# Minibinder mutations against an antA/AntB antirepressor

The target was an antA/AntB antirepressor family protein from Elizabethkingia miricola, possibly a single domain of it. The binding site was mostly helical, running from a nonpolar patch beside the N-terminal loop and strand out along an extended helical surface. No binding measurements enter this account, and every structure and effect is a prediction.

Target sequence: MTLELIKTENGKTAVQCSLLYNALGLAPQHYARWVGRNITRNPFAEIDKDFIPMKWDELHGNTPPMGEQNQSPKREFILTLEFAKKLAMLSRTEKGEEIRNYFLACEKAVQENTNALNTELLHELETFREIERFKEIRNEANKNIRNSRKNLAAIQENVKQLSYKQLTLF

The starting binder, two helices joined by a loop, had this sequence: SKREDFEVILALLRAIIEEQFEENKQKNRKMLEQMKKDGIFDPKQVRKLIRKMQRRFEKQQDEILDQIEEALRDKNR

Predicted structure:
Amino acid sequence: MTLELIKTENGKTAVQCSLLYNALGLAPQHYARWVGRNITRNPFAEIDKDFIPMKWDELHGNTPPMGEQNQSPKREFILTLEFAKKLAMLSRTEKGEEIRNYFLACEKAVQENTNALNTELLHELETFREIERFKEIRNEANKNIRNSRKNLAAIQENVKQLSYKQLTLF
Amino acid sequence: SKREDFEVILALLRAIIEEQFEENKQKNRKMLEQMKKDGIFDPKQVRKLIRKMQRRFEKQQDEILDQIEEALRDKNR
């Protein structure tokens, strides 16, 4: 059975609370106490922002187990991804420590890749500016070549005129 | 089951990484748009780099997610 990530109205991913709790390796018999401590009585958690309560029927499409032997259905919530991450980071189990290490390693890898890409992009932009600078130098050199060719033509004409003058004196 | 627990963690990690890459893509796009606005760099070249950057971010995202999935699969064995 796979985790069903639920998209919120903002298109953000959400996590089913009971599935997160089990994945953190927390004792099943303490779920209600944990929910109270970390969600419903958590002064820093806001309903409709960090979590949304779910009814059993809406989640599963079934009536919760009932009868003389049944206990109350487990309370269920949809948690934002950010809130689920915070809860996982605060877990004090061996599984929680393993998850924390994965989060830190992933965050570091993403940041390092982002930094490397930004450095490469800046270098590419700077290289393009250098190419444009060389194009400006080329254009200036071409202008100077044209001017020197003009001057050469004028000199060549003057030499011709001096040569003809010499010939006519005889 | 332990398999269901690993799949929950994998899905959570995948979603968190995808969100972080999207945030980084938006920050870099904003930076490049500011560079285009400042007029120091040719706007055509900046637009090309924005597209190139987004493709590279998507490729890096896929690579990291594949590595995480493989690592979790090895631990589940």

All mutations were in the binder. Each mutant was made from, and compared with, the best design so far, called the incumbent.

## L to M at position 12, M to L at 35

In the first helix, L12 lay against target L81 and F103, and M35 against target L122. The mutant was a better predicted binder and became the incumbent. M12 reached target V15, L20 and A84, while L35 only grazed target L122 and L125. Flexible methionine may have fitted the nonpolar patch better, though neither mutation was tested alone.

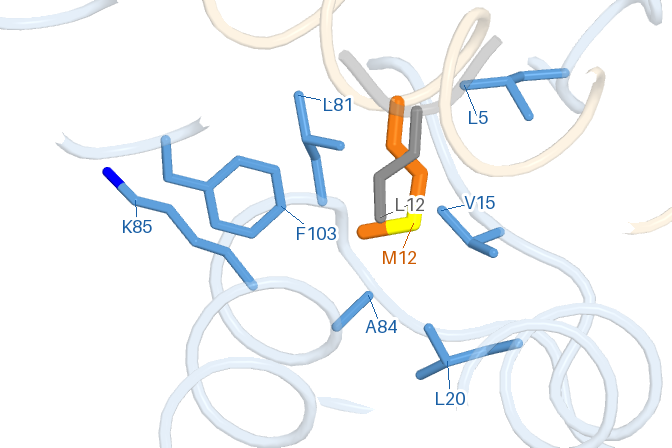
L to M at position 12 near target V15, L20, L81, A84 and F103, with the old side chain gray, the new one orange and target residues blue. The close-ups each come from a single predicted structure, whose polar contacts are dashed; the text counts only contacts that most of the models share.

## D to N at position 5, A to P at 11, R to K at 14

D5 touched target A23, A11 touched target L5, and R14 brushed target T2. Predicted binding was about the same, so the incumbent stayed. N5 hydrogen-bonded to target E98, P11 met target T2, L3 and L5, and K14 made no lasting contact. Losses elsewhere, including M12 against target L20, may have offset the gains.

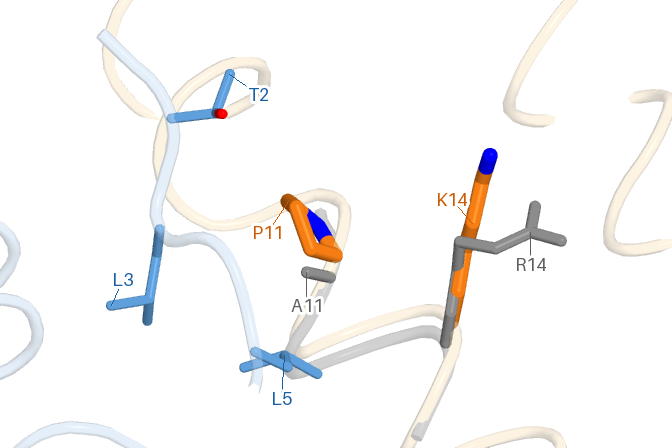
A to P at position 11 and R to K at 14, beside target T2, L3 and L5.

## A to I at position 11, M to L at 31, F to E at 57

A11 rested on target L5, M31 grazed target N118, and F57, in the second helix, covered target T114 and L117. This mutant was predicted to bind far more weakly and was dropped. It had no reliable placement on the target. Replacing a packed ring with a charge was one plausible cause.

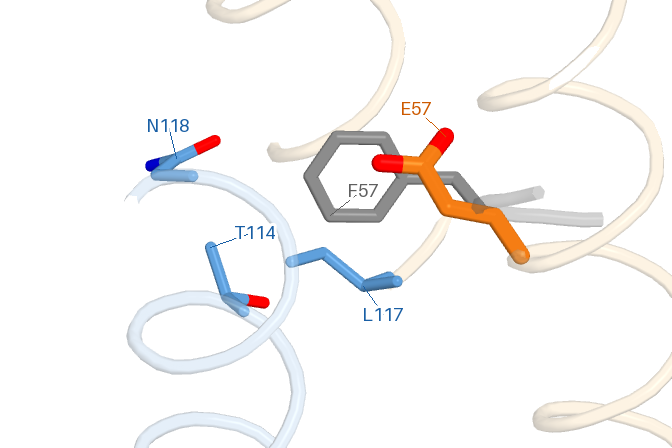
F to E at position 57, with target T114, L117 and N118.

## F to I at position 21, V to T at 46, K to H at 52, F to R at 57

F21 contacted target V110, V46 target L125, and F57 target T114 and L117, while K52 formed a salt bridge with target E124. The result was a much poorer predicted binder, and the incumbent remained. No dependable complex emerged. Position 57 had again received a charge, but the other mutations could also have contributed.

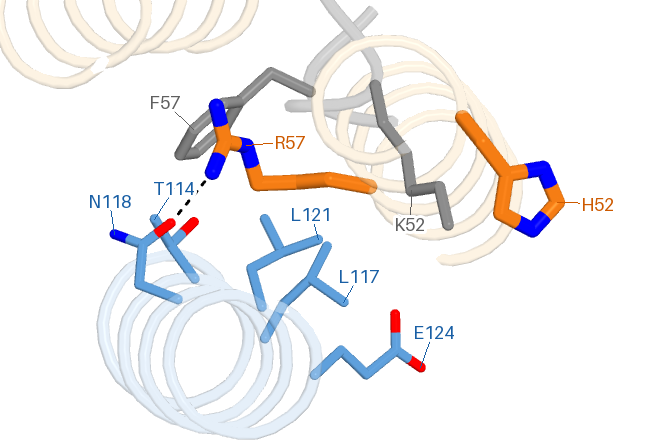
F to R at position 57 and K to H at 52, near target T114, L117 and E124.

## A to E at position 11, R to E at 73

A11 sat against target L5, whereas R73 had no consistent target partner. The mutant was predicted to bind more weakly and was set aside. Neither glutamate held a contact. A carboxylate probably suited the leucine's nonpolar surface poorly.

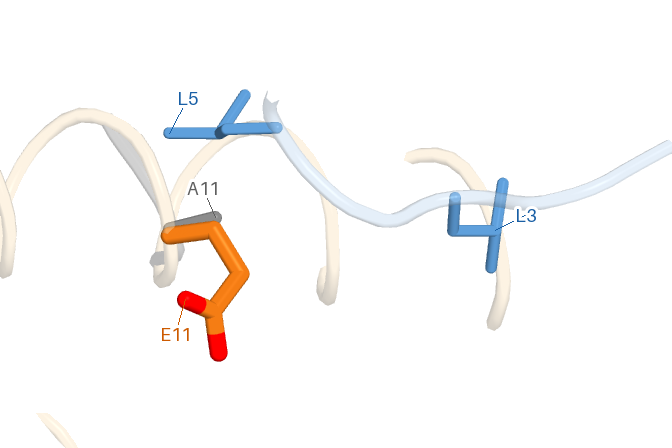
A to E at position 11, beside target L3 and L5.

## A to V at position 11, F to W at 21, N to M at 28, R to K at 56

A11, F21 and R56 touched target L5, V110 and L117 respectively, and N28 hydrogen-bonded to target N118. This combination was a poorer predicted binder and was not kept. V11 and K56 retained their partners, W21 added target N113, and M28 lay across target T114, L117 and N118. The extra packing may not have repaid the lost hydrogen bond and binder I64's lost contact with target V110.

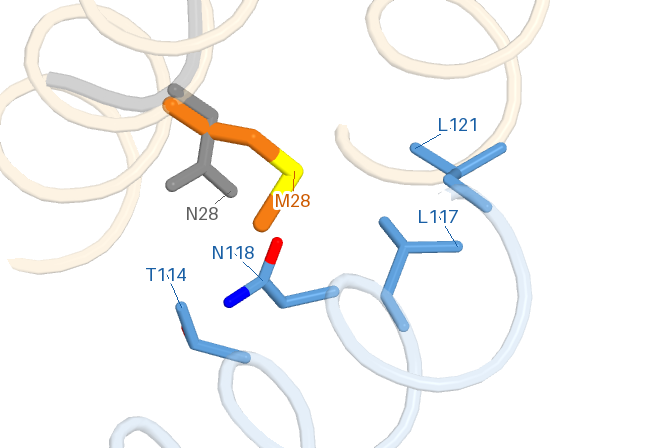
N to M at position 28, with target T114, L117, N118 and L121.

## V to I at position 46, I to P at 64, L to V at 72

Along the second helix, V46 met target L125, I64 target V110 and N113, and L72 target Y102. Predicted binding was far weaker, leaving the incumbent in place. The mutant could not be positioned with confidence. Proline lacks a backbone amide hydrogen and may have disrupted the helix.

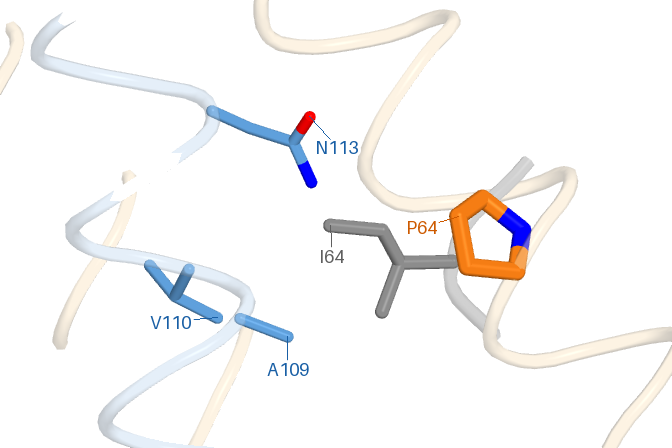
I to P at position 64, overlaid on the incumbent's pose near target A109, V110 and N113.

## Q to G at position 20, Q to R at 45, L to V at 72, N to H at 76

Q20 lay against target E107 and V110, Q45 against target F128, and L72 against target Y102; N76 had no stable contact. The mutant was predicted to bind more tightly and became the incumbent. G20 only skimmed target V110, R45 and V72 kept their partners, and H76 hydrogen-bonded to target E98 and Y102. Those bonds may have anchored the binder's end. V72's presence here also made it an unlikely cause of the preceding result.

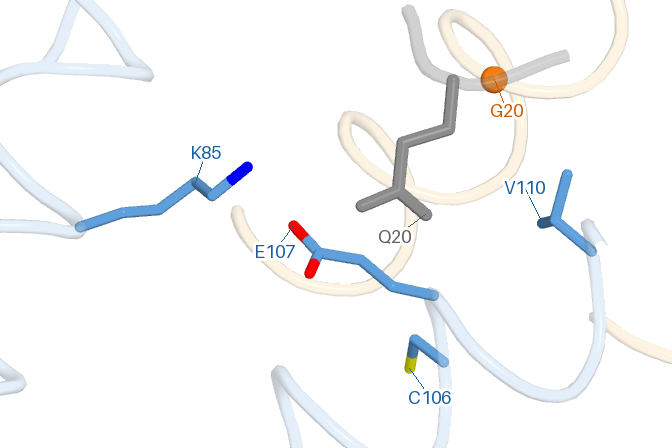
Q to G at position 20, with target K85, C106, E107 and V110.

## D to M at position 5, M to K at 12

D5 touched target N22 and A23, and M12 nestled among target V15, L20, L81, A84 and F103. The pair gave a far poorer predicted binder and was discarded. No reliable complex was modelled, most likely because lysine put a charge into a hydrophobic pocket.

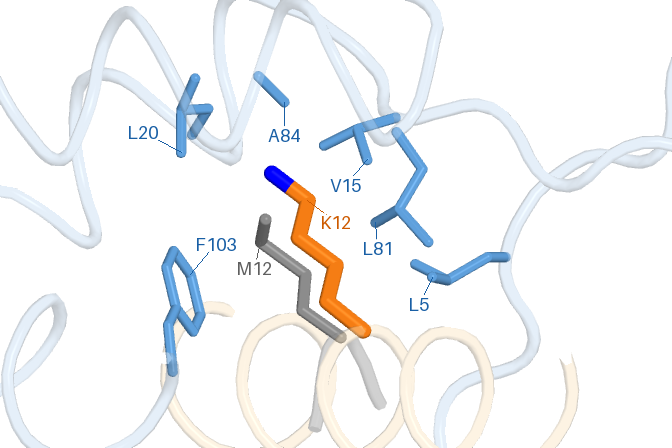
M to K at position 12, overlaid on the incumbent's pose among target V15, L20, L81, A84 and F103.

## D to S at position 5, F to M at 21, I to A at 40, K to E at 75

D5 contacted target N22 and A23, F21 target V110, and the loop residue I40 target R129. K75 formed a salt bridge with target E98. This mutant was predicted to bind much more weakly and was dropped. Its placement was uncertain, so contacts could not single out a cause.

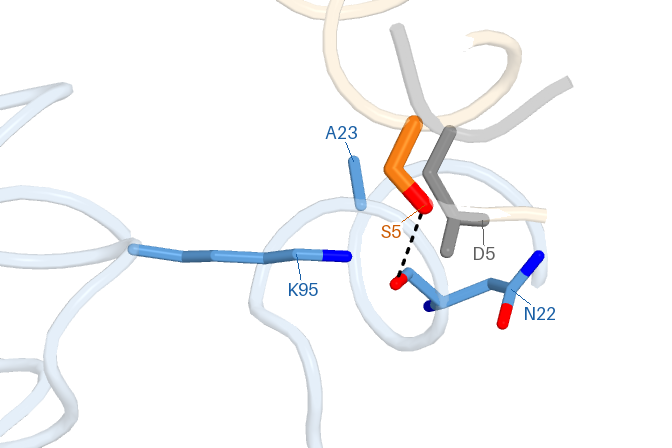
D to S at position 5, near target N22, A23 and K95.

## V to L at position 8, A to K at 71, K to D at 75

V8 touched target L3, L19 and A23, A71 had no regular partner, and K75 paired with target E98. The mutant was a better predicted binder and took over as incumbent. L8 settled against target L19 and L20, K71 brushed target Y102, and D75 hydrogen-bonded to that tyrosine. The longer leucine may have filled the nonpolar patch better, and the salt bridge appeared dispensable.

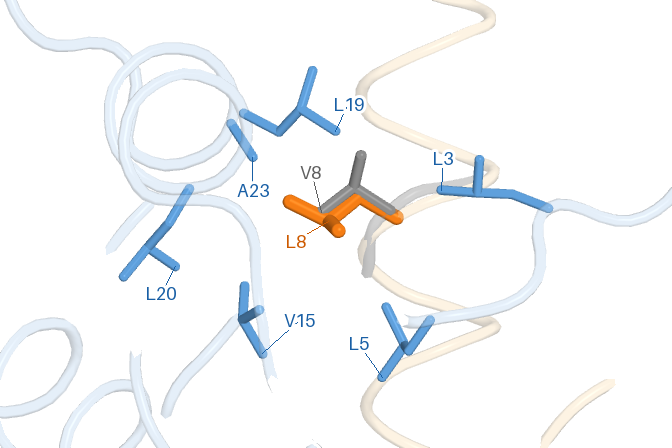
V to L at position 8, with target L3, L19, L20 and A23.

## R to G at position 56, F to H at 57, I to V at 64, D to G at 75

R56 touched target L117 and formed a salt bridge with target E120. F57 covered target T114 and L117, I64 met target A109 and N113, and D75 bonded to target Y102. Predicted binding hardly changed, and the incumbent stayed. G56, V64 and G75 made only faint contacts, but H57 kept the ring's packing and hydrogen-bonded to target N118, perhaps compensating.

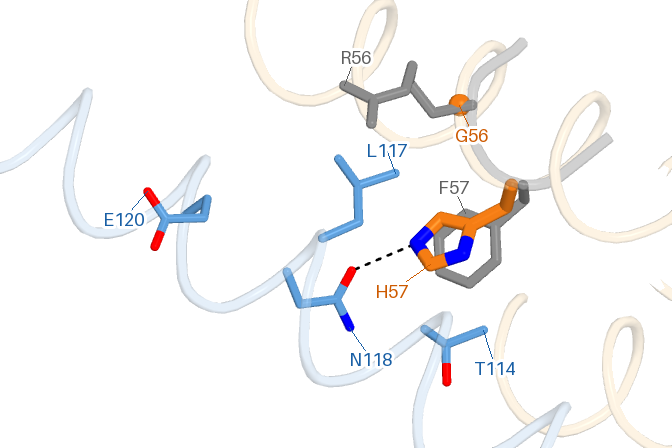
F to H at position 57 and R to G at 56, beside target T114, L117, N118 and E120.

## D to N at position 5, Q to A at 60

D5 touched target A23 and formed a salt bridge with target K95, while Q60 hydrogen-bonded to target N113 and touched target L117. The mutant was predicted to bind about as tightly and was not adopted. N5 kept only target A23, and A60 scarcely reached its neighbors. The lost polar links may have been minor, or offset by a new salt bridge from binder R56 to target E124.

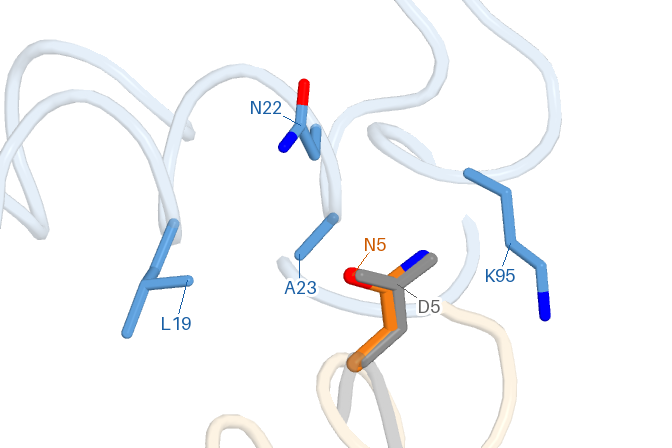
D to N at position 5, near target L19, N22, A23 and K95.

## L to A at position 8, I to V at 64

L8 lay on target L19 and L20, and I64 on target A109 and N113. A poorer predicted binder resulted, so the incumbent was retained. A8 lost steady contact, while V64 still touched target N113. Since V64 had been tolerated in an earlier combination, shortening position 8 was the likelier cause.

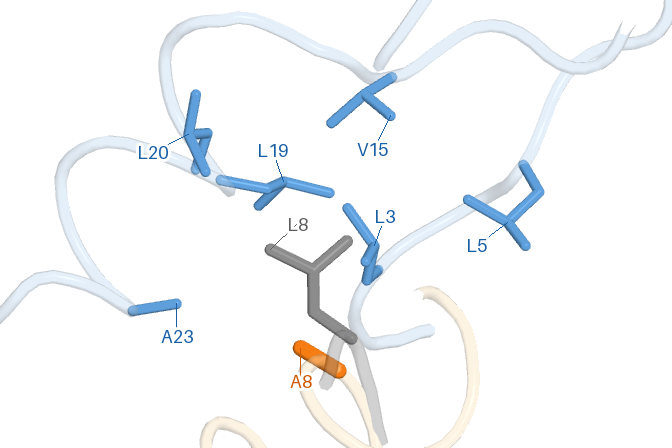
L to A at position 8, with target L3, L19, L20 and A23.

## I to Y at position 9, M to G at 53, R to H at 56, H to R at 76

I9 contacted target I99, M53 target L117 and L121, R56 target L117 and E120, and H76 target E98 and Y102. The mutant was predicted to bind far more weakly and was discarded. No trustworthy complex emerged. Tyrosine may have crowded target I99, or glycine may have removed packing and loosened the second helix.

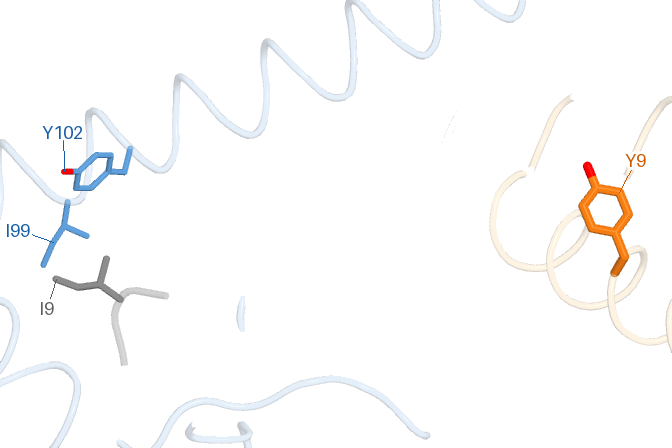
I to Y at position 9, overlaid on the incumbent's pose beside target I99 and Y102.

## The final design

The best design was the incumbent that introduced L8, K71 and D75, carrying forward M12, G20, L35, R45, V72 and H76. It was a far better predicted binder than the start, with a confidently modelled interface.

Final sequence: SKREDFELILAMLRAIIEEGFEENKQKNRKMLEQLKKDGIFDPKRVRKLIRKMQRRFEKQQDEILDQIEEKVRDDHR

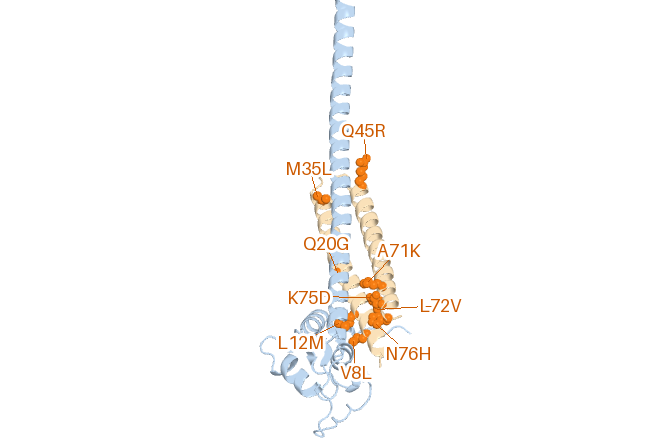
The final complex, with the target pale blue, the binder pale orange and side chains that differ from the start as orange spheres.

## What the target wanted

The predictions favored sizeable nonpolar side chains on the first helix: binder L8 and M12 against target V15, L19, L20 and F103, supported by binder I9, L13 and I16. Binder F41, L49, M53 and F57 covered the target stretch from T114 to F128, with a ring, phenylalanine or histidine, accepted at 57. Near target E98 and Y102, the favored design offered hydrogen bonds from binder D75 and H76, while the polar contacts of positions 5, 56 and 60 appeared more expendable.

Mutations always came in groups, so individual effects remained inferences. The predictions argued against charges at binder positions 11, 12 and 57, alanine at 8, proline at 64 and, more tentatively, replacing F21.